The surface this binder covers on Barwin, a protein from Corchorus olitorius, is a patchwork of strands, neighbouring loops and short helical stretches, with aromatic and aliphatic side chains lying among polar ones. The binder is a 65-residue minibinder that approaches it with two helices and nearby loops.

Target sequence: MEKIRMSMILLLGCLVASATAQSASNAKAFWAEFKAKEHHWDLNEVGVYCSQWQVFTDKPLEWRSKYNWTAFCGDVGPVGLEACGRCLNVTNLHDPNGKPVTVRILDMCTIPSLVLERDVFDAMDTPDSQGITIGHLIVSYKFVDCGDYPSIRLYPDE

Starting binder: MKKKKGKLYKLNYKGKVFDIDEEMFGSPSKVMLEVTKNNMDIYVKQGYTPEEAFEKAFEYFKSDQ

Every structure here is computed, and every effect reflects how a model rates the predicted interface, not a measurement. Each trial makes substitutions in the baseline, meaning the best design up to that point, and is compared with it.

Q: What happens with M to I at position 32, V to E at position 35 and N to Y at position 38?

A: Predicted binding is much weaker, and the model cannot place the binder reliably. All three sit in the binder's first helix. In the baseline, M32 rests against target C109 and I111, V35 against target F30 and V115, and N38 against target W31. Putting a charge in V35's nonpolar surroundings could be costly, but this trial cannot apportion the blame.

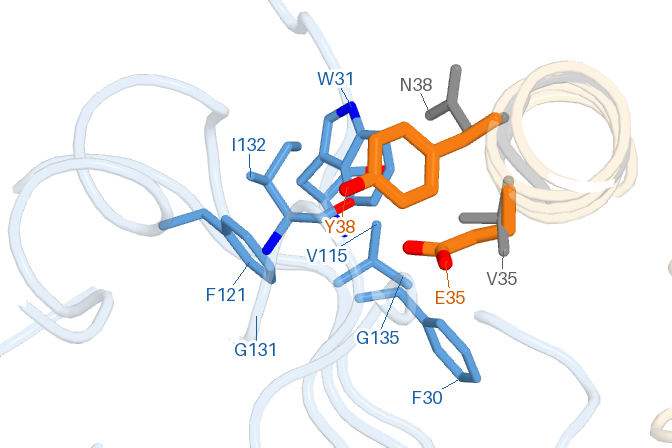
V to E at position 35 and N to Y at position 38, laid onto the earlier pose near target F30, W31 and V115, with old side chains gray, new ones orange and target residues blue. These views use one predicted model apiece and draw its polar contacts as dashes; the discussion ignores those that don't recur across predictions.

Q: What does N to Y at position 38 do alone?

A: It is expected to reduce affinity sharply, again leaving no trustworthy pose. Binder N38 both touches target W31 and hydrogen bonds to its backbone. A small amide suits that job, whereas tyrosine probably cannot put its polar group in the same place. The starting design remains the baseline.

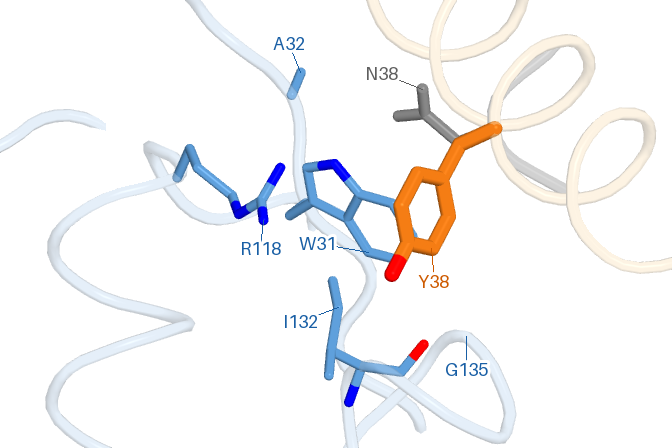
N to Y at position 38, laid onto the earlier pose beside target W31 and A32.

Q: How does the design respond to Y to D at position 60?

A: The predicted effect is positive. In the binder's second helix, Y60 lay against target F30; D60 gives up that contact and makes a backbone hydrogen bond with target K28. A small acidic residue may be more comfortable near this lysine than a bulky ring, although no salt bridge appears. D60 joins the baseline.

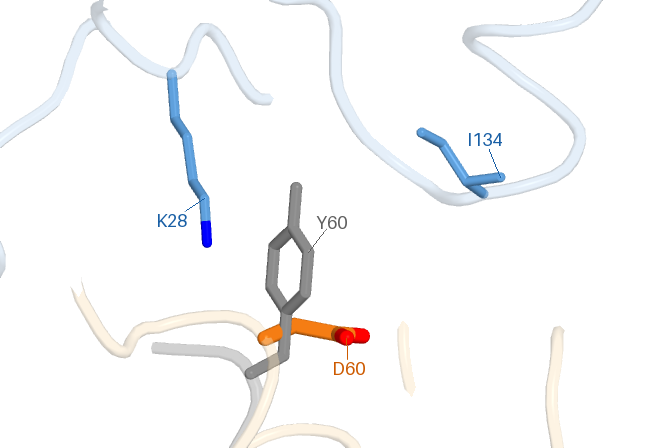
Y to D at position 60, with the old binder laid onto the new pose near target K28 and I134.

Q: What about N to P at position 38?

A: Predicted binding is far weaker, and the binder's placement becomes uncertain. Proline has no side-chain amide to offer the backbone of target W31, and it tends to distort helices. Since tyrosine also fares badly, the loss of asparagine's hydrogen bond is a plausible common cause.

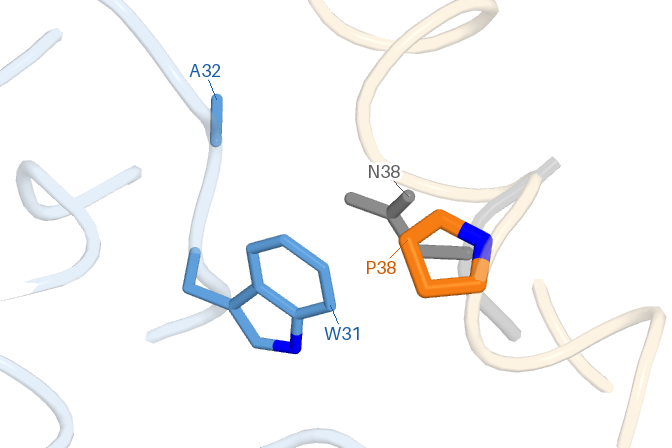
N to P at position 38, laid onto the earlier pose next to target W31 and A32.

Q: What comes of F to I at position 25?

A: Predicted affinity is essentially unchanged. This binder loop residue keeps both its backbone hydrogen bond with target T110 and its contact with target I111. Isoleucine seems to supply enough nonpolar surface to stand in for the ring. The baseline keeps F25.

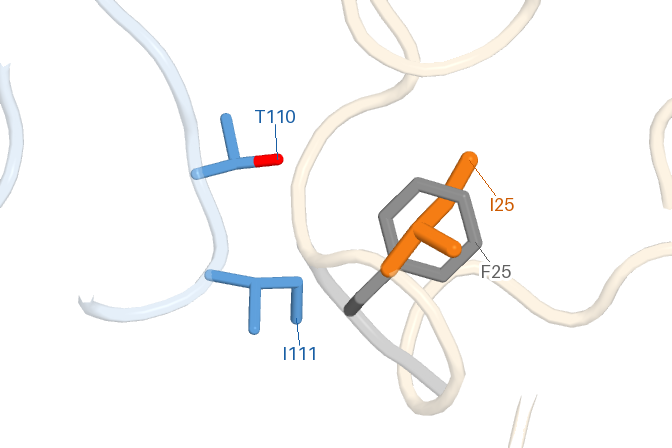
F to I at position 25, with target T110 and I111.

Q: And M to Q at position 32?

A: This substitution is expected to enhance affinity. Binder M32 lay against target C109 and I111. Q32 keeps the I111 contact and adds hydrogen bonds to the backbone of target T110 and I111, while binder V31 picks up contact with target D107. Glutamine has roughly methionine's reach but a polar tip, which likely suits the available backbone groups of this loop. It is carried forward.

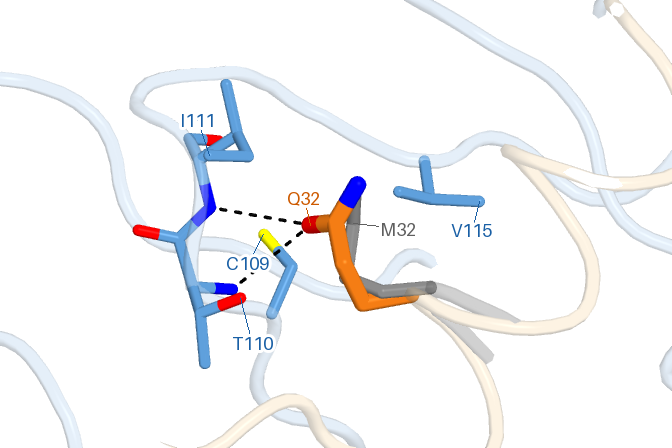
M to Q at position 32, among target C109, T110, I111 and V115.

Q: What is the effect of F to L at position 61?

A: Predicted binding is much weaker. Yet leucine, in the binder's second helix, touches the same target residues as phenylalanine, F30 and I111, so the contacts do not explain the drop. The smaller side chain may fill the space less well in this particular design. F61 stays for now.

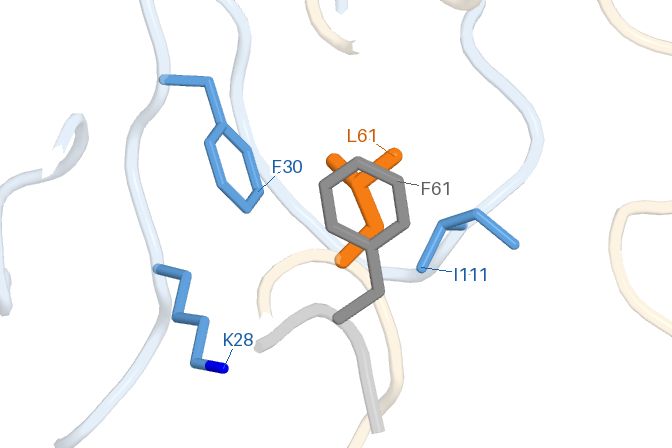
F to L at position 61, near target K28, F30 and I111.

Q: How does E to N at position 34 fare?

A: The predicted effect is strongly negative. From the first helix, binder E34 lies against target A32 and hydrogen bonds to the backbone of target E33. N34 makes no lasting contact with the target. Asparagine is shorter and uncharged, and probably cannot bridge the same gap.

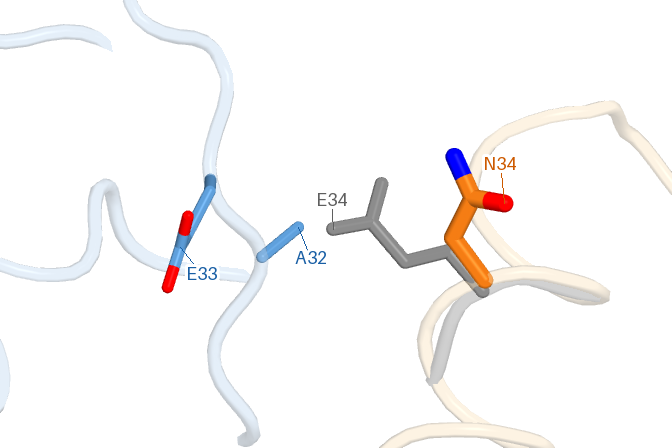
E to N at position 34, with target A32 and E33.

Q: What follows from S to Q at position 29, N to R at position 38 and Q to R at position 65?

A: Together they are expected to reduce affinity greatly. Binder loop residue S29 hydrogen bonded to the backbone of target M108, whereas Q29 only leans on M108 and C109. R38 spreads across target W31, A32 and E33 but lacks the bond to W31's backbone. Position 65 stays off the interface, and binder V31 loses target D107. The missing hydrogen bonds may matter more than the added surface, though no single substitution is isolated.

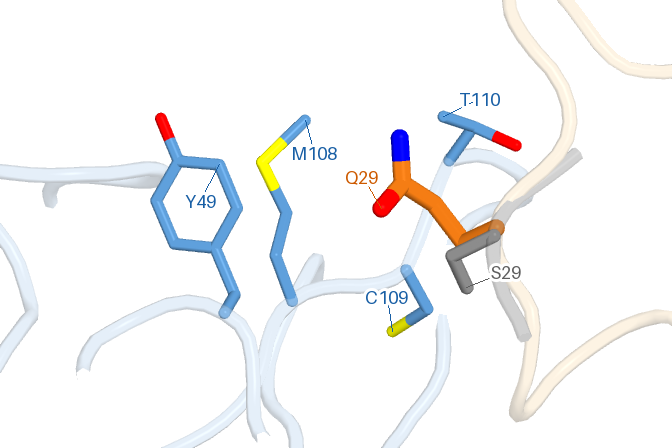
S to Q at position 29, beside target M108, C109 and T110.

Q: What about E to L at position 34, I to V at position 42 and D to E at position 60?

A: Predicted binding is far weaker. Binder L34 still touches target A32 but cannot hydrogen bond to the backbone of target E33. V42 settles against target I134, which I42 only grazed, and E60 trades the backbone bond with target K28 for a salt bridge. Those apparent gains do not save the combination. Position 34 is a reasonable suspect, because asparagine there loses the same bond and also does poorly.

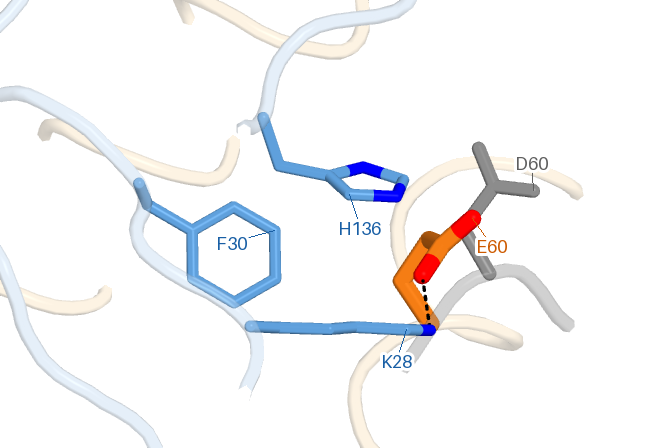
D to E at position 60, near target K28, F30 and H136.

Q: What does D to S at position 64 do?

A: Its predicted effect is negative. Either residue, in the binder's tail, only brushes target N26 and K28, so direct contacts offer little explanation. One possibility is that removing a negative charge weakens a longer-range attraction to the lysine. D64 is retained.

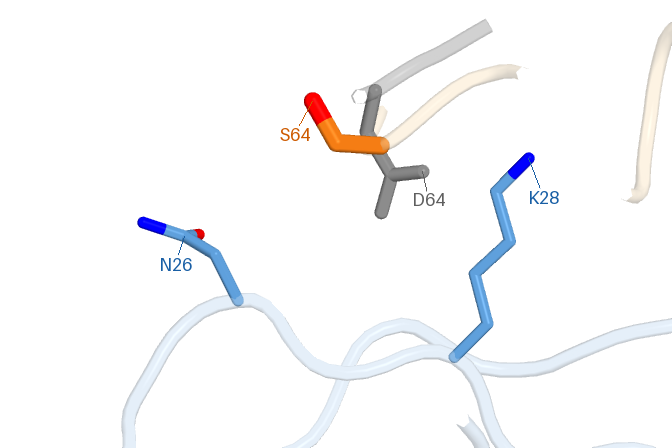
D to S at position 64, with target N26 and K28.

Q: What happens with F to V at position 25?

A: This is expected to reduce affinity. Binder V25 touches target I111, just as F25 does in this baseline. Given that isoleucine was tolerated in an earlier baseline, valine may simply be too small to cover I111 as well.

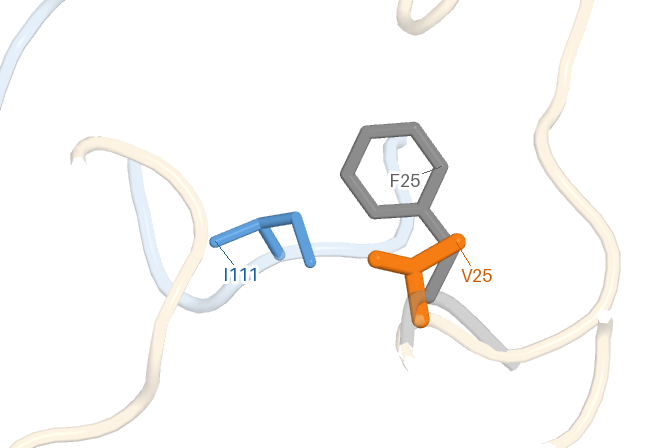
F to V at position 25, next to target I111.

Q: What is the result of V to I at position 17, N to Q at position 39 and F to L at position 61?

A: Predicted binding is stronger, and all three enter the baseline. Position 17, in a binder strand, is away from the target. In the first helix, N39 touched target F30; the longer Q39 also reaches target G135 and hydrogen bonds to the backbone of target I134. L61 keeps target F30 and I111, while binder I42 gains contact with target I134 and binder K62 with target I111.

The new hydrogen bond is an appealing explanation, but Q39 is never tested alone. Leucine at position 61 was strongly unfavorable by itself, so its effect apparently depends on the accompanying substitutions, or is outweighed by them.

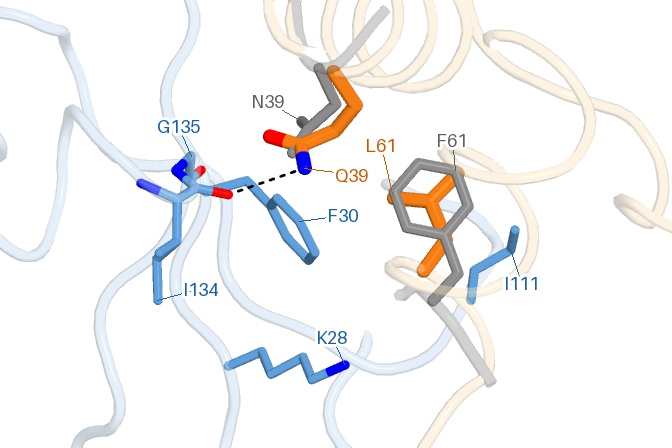
N to Q at position 39 and F to L at position 61, with target F30, I111, I134 and G135.

Q: How about K to M at position 10?

A: The predicted effect is neutral. Neither lysine nor methionine engages the target from the binder's first strand, so removing the charge has little to act on at the interface. K10 stays.

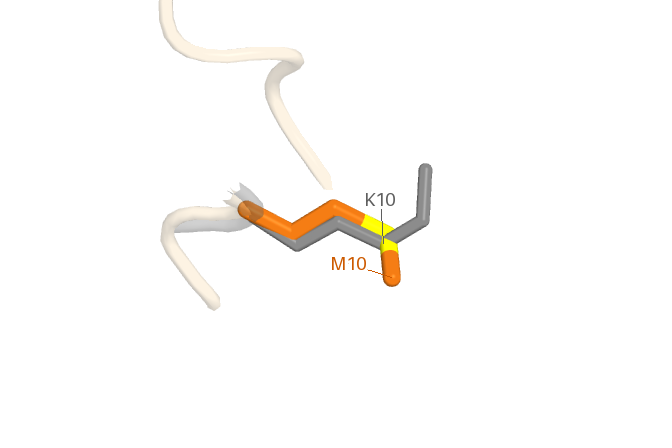
K to M at position 10, with no target residue close enough to draw.

Q: And E to Y at position 23?

A: Predicted binding is about the same. Glutamate in this binder loop has no persistent partner on the target, and the aromatic ring finds none either. The substitution is not kept.

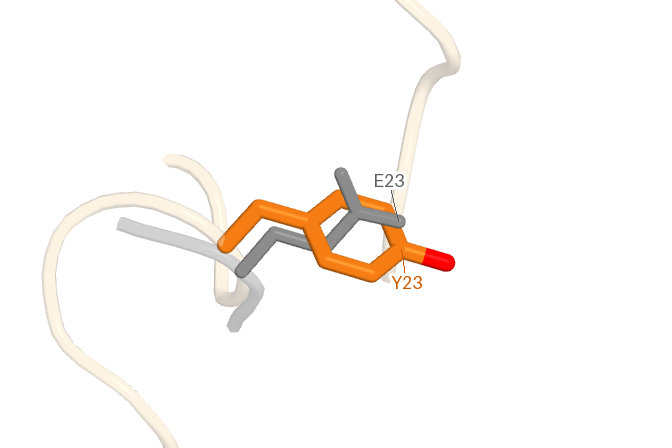
E to Y at position 23, with no target residue within drawing range.

Q: What comes of K to M at position 10, S to N at position 27 and V to I at position 31?

A: They are expected to leave affinity much as it is. Position 10 remains remote, and binder loop position 27 only skims target T110 with either side chain. Binder V31 nestles among target F34, A71, D107, C109 and V115; I31 keeps these and adds target A32. The pocket seems to have room for an extra carbon without clearly rewarding it, and the baseline stands.

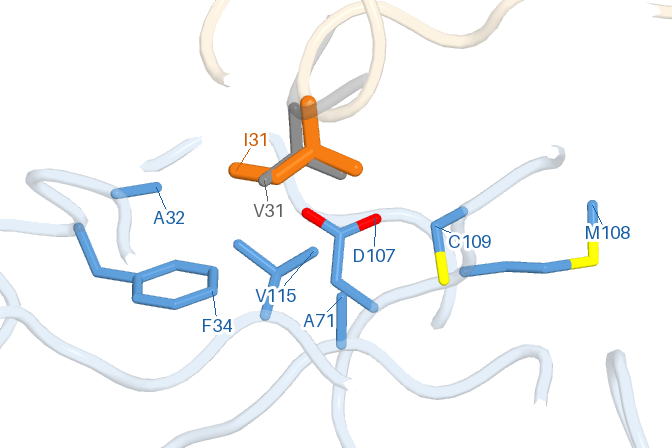
V to I at position 31, surrounded by target A32, F34, A71, D107, C109 and V115.

Q: What does K to Y at position 4 do?

A: Predicted affinity hardly moves. This loop near the binder's N-terminus makes no sustained contact with the target before or after, and K4 is kept.

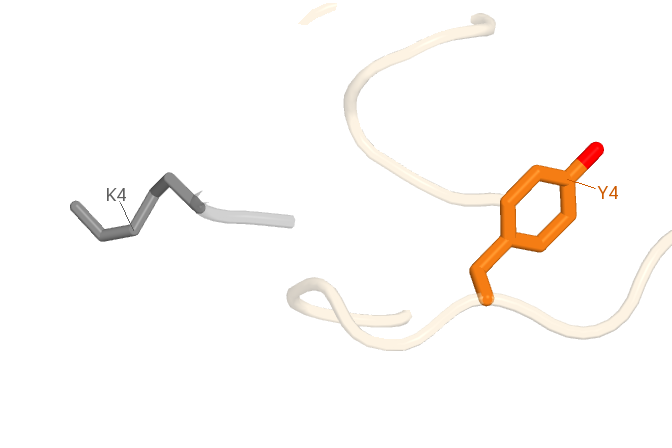
K to Y at position 4, with the old binder laid onto the new pose and no target residue near enough to draw.

The best design overall carries V to I at position 17, M to Q at position 32, N to Q at position 39, Y to D at position 60 and F to L at position 61. Its interface is modelled with confidence, and its predicted binding is far stronger than that of the starting design.

Final binder: MKKKKGKLYKLNYKGKIFDIDEEMFGSPSKVQLEVTKNQMDIYVKQGYTPEEAFEKAFEDLKSDQ

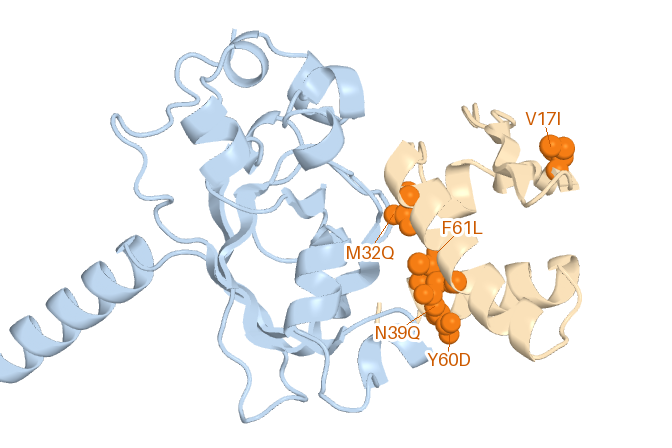
The whole final complex, with the target pale blue, the binder pale orange and side chains that differ from the start as orange spheres.

On this target, the predictions favor a helix that reaches backbone groups with polar side chains of the right length. Binder Q32 pairs with target T110 and I111, E34 with target E33, and N38 with target W31. Binder S29, K30 and Q39 bond to the backbone of target M108, V46 and I134 respectively, though their separate contributions are untested.

Alongside these, the predictions favor nonpolar cover: valine or isoleucine at binder position 31 in the pocket by target F34 and V115, valine at 35 against target F30 and V115, and phenylalanine or isoleucine at 25 against target I111. Position 61 needs to meet target F30 and I111, with leucine favored only in the company of I17 and Q39. Near target K28, aspartate is preferred at binder positions 60 and 64.

The substitutions to avoid, by these predictions, are those that give up the hydrogen bonds at binder positions 34 and 38 or shrink position 25 to valine. Those tried at positions 4, 10 and 23, away from the target, bring no predicted gain.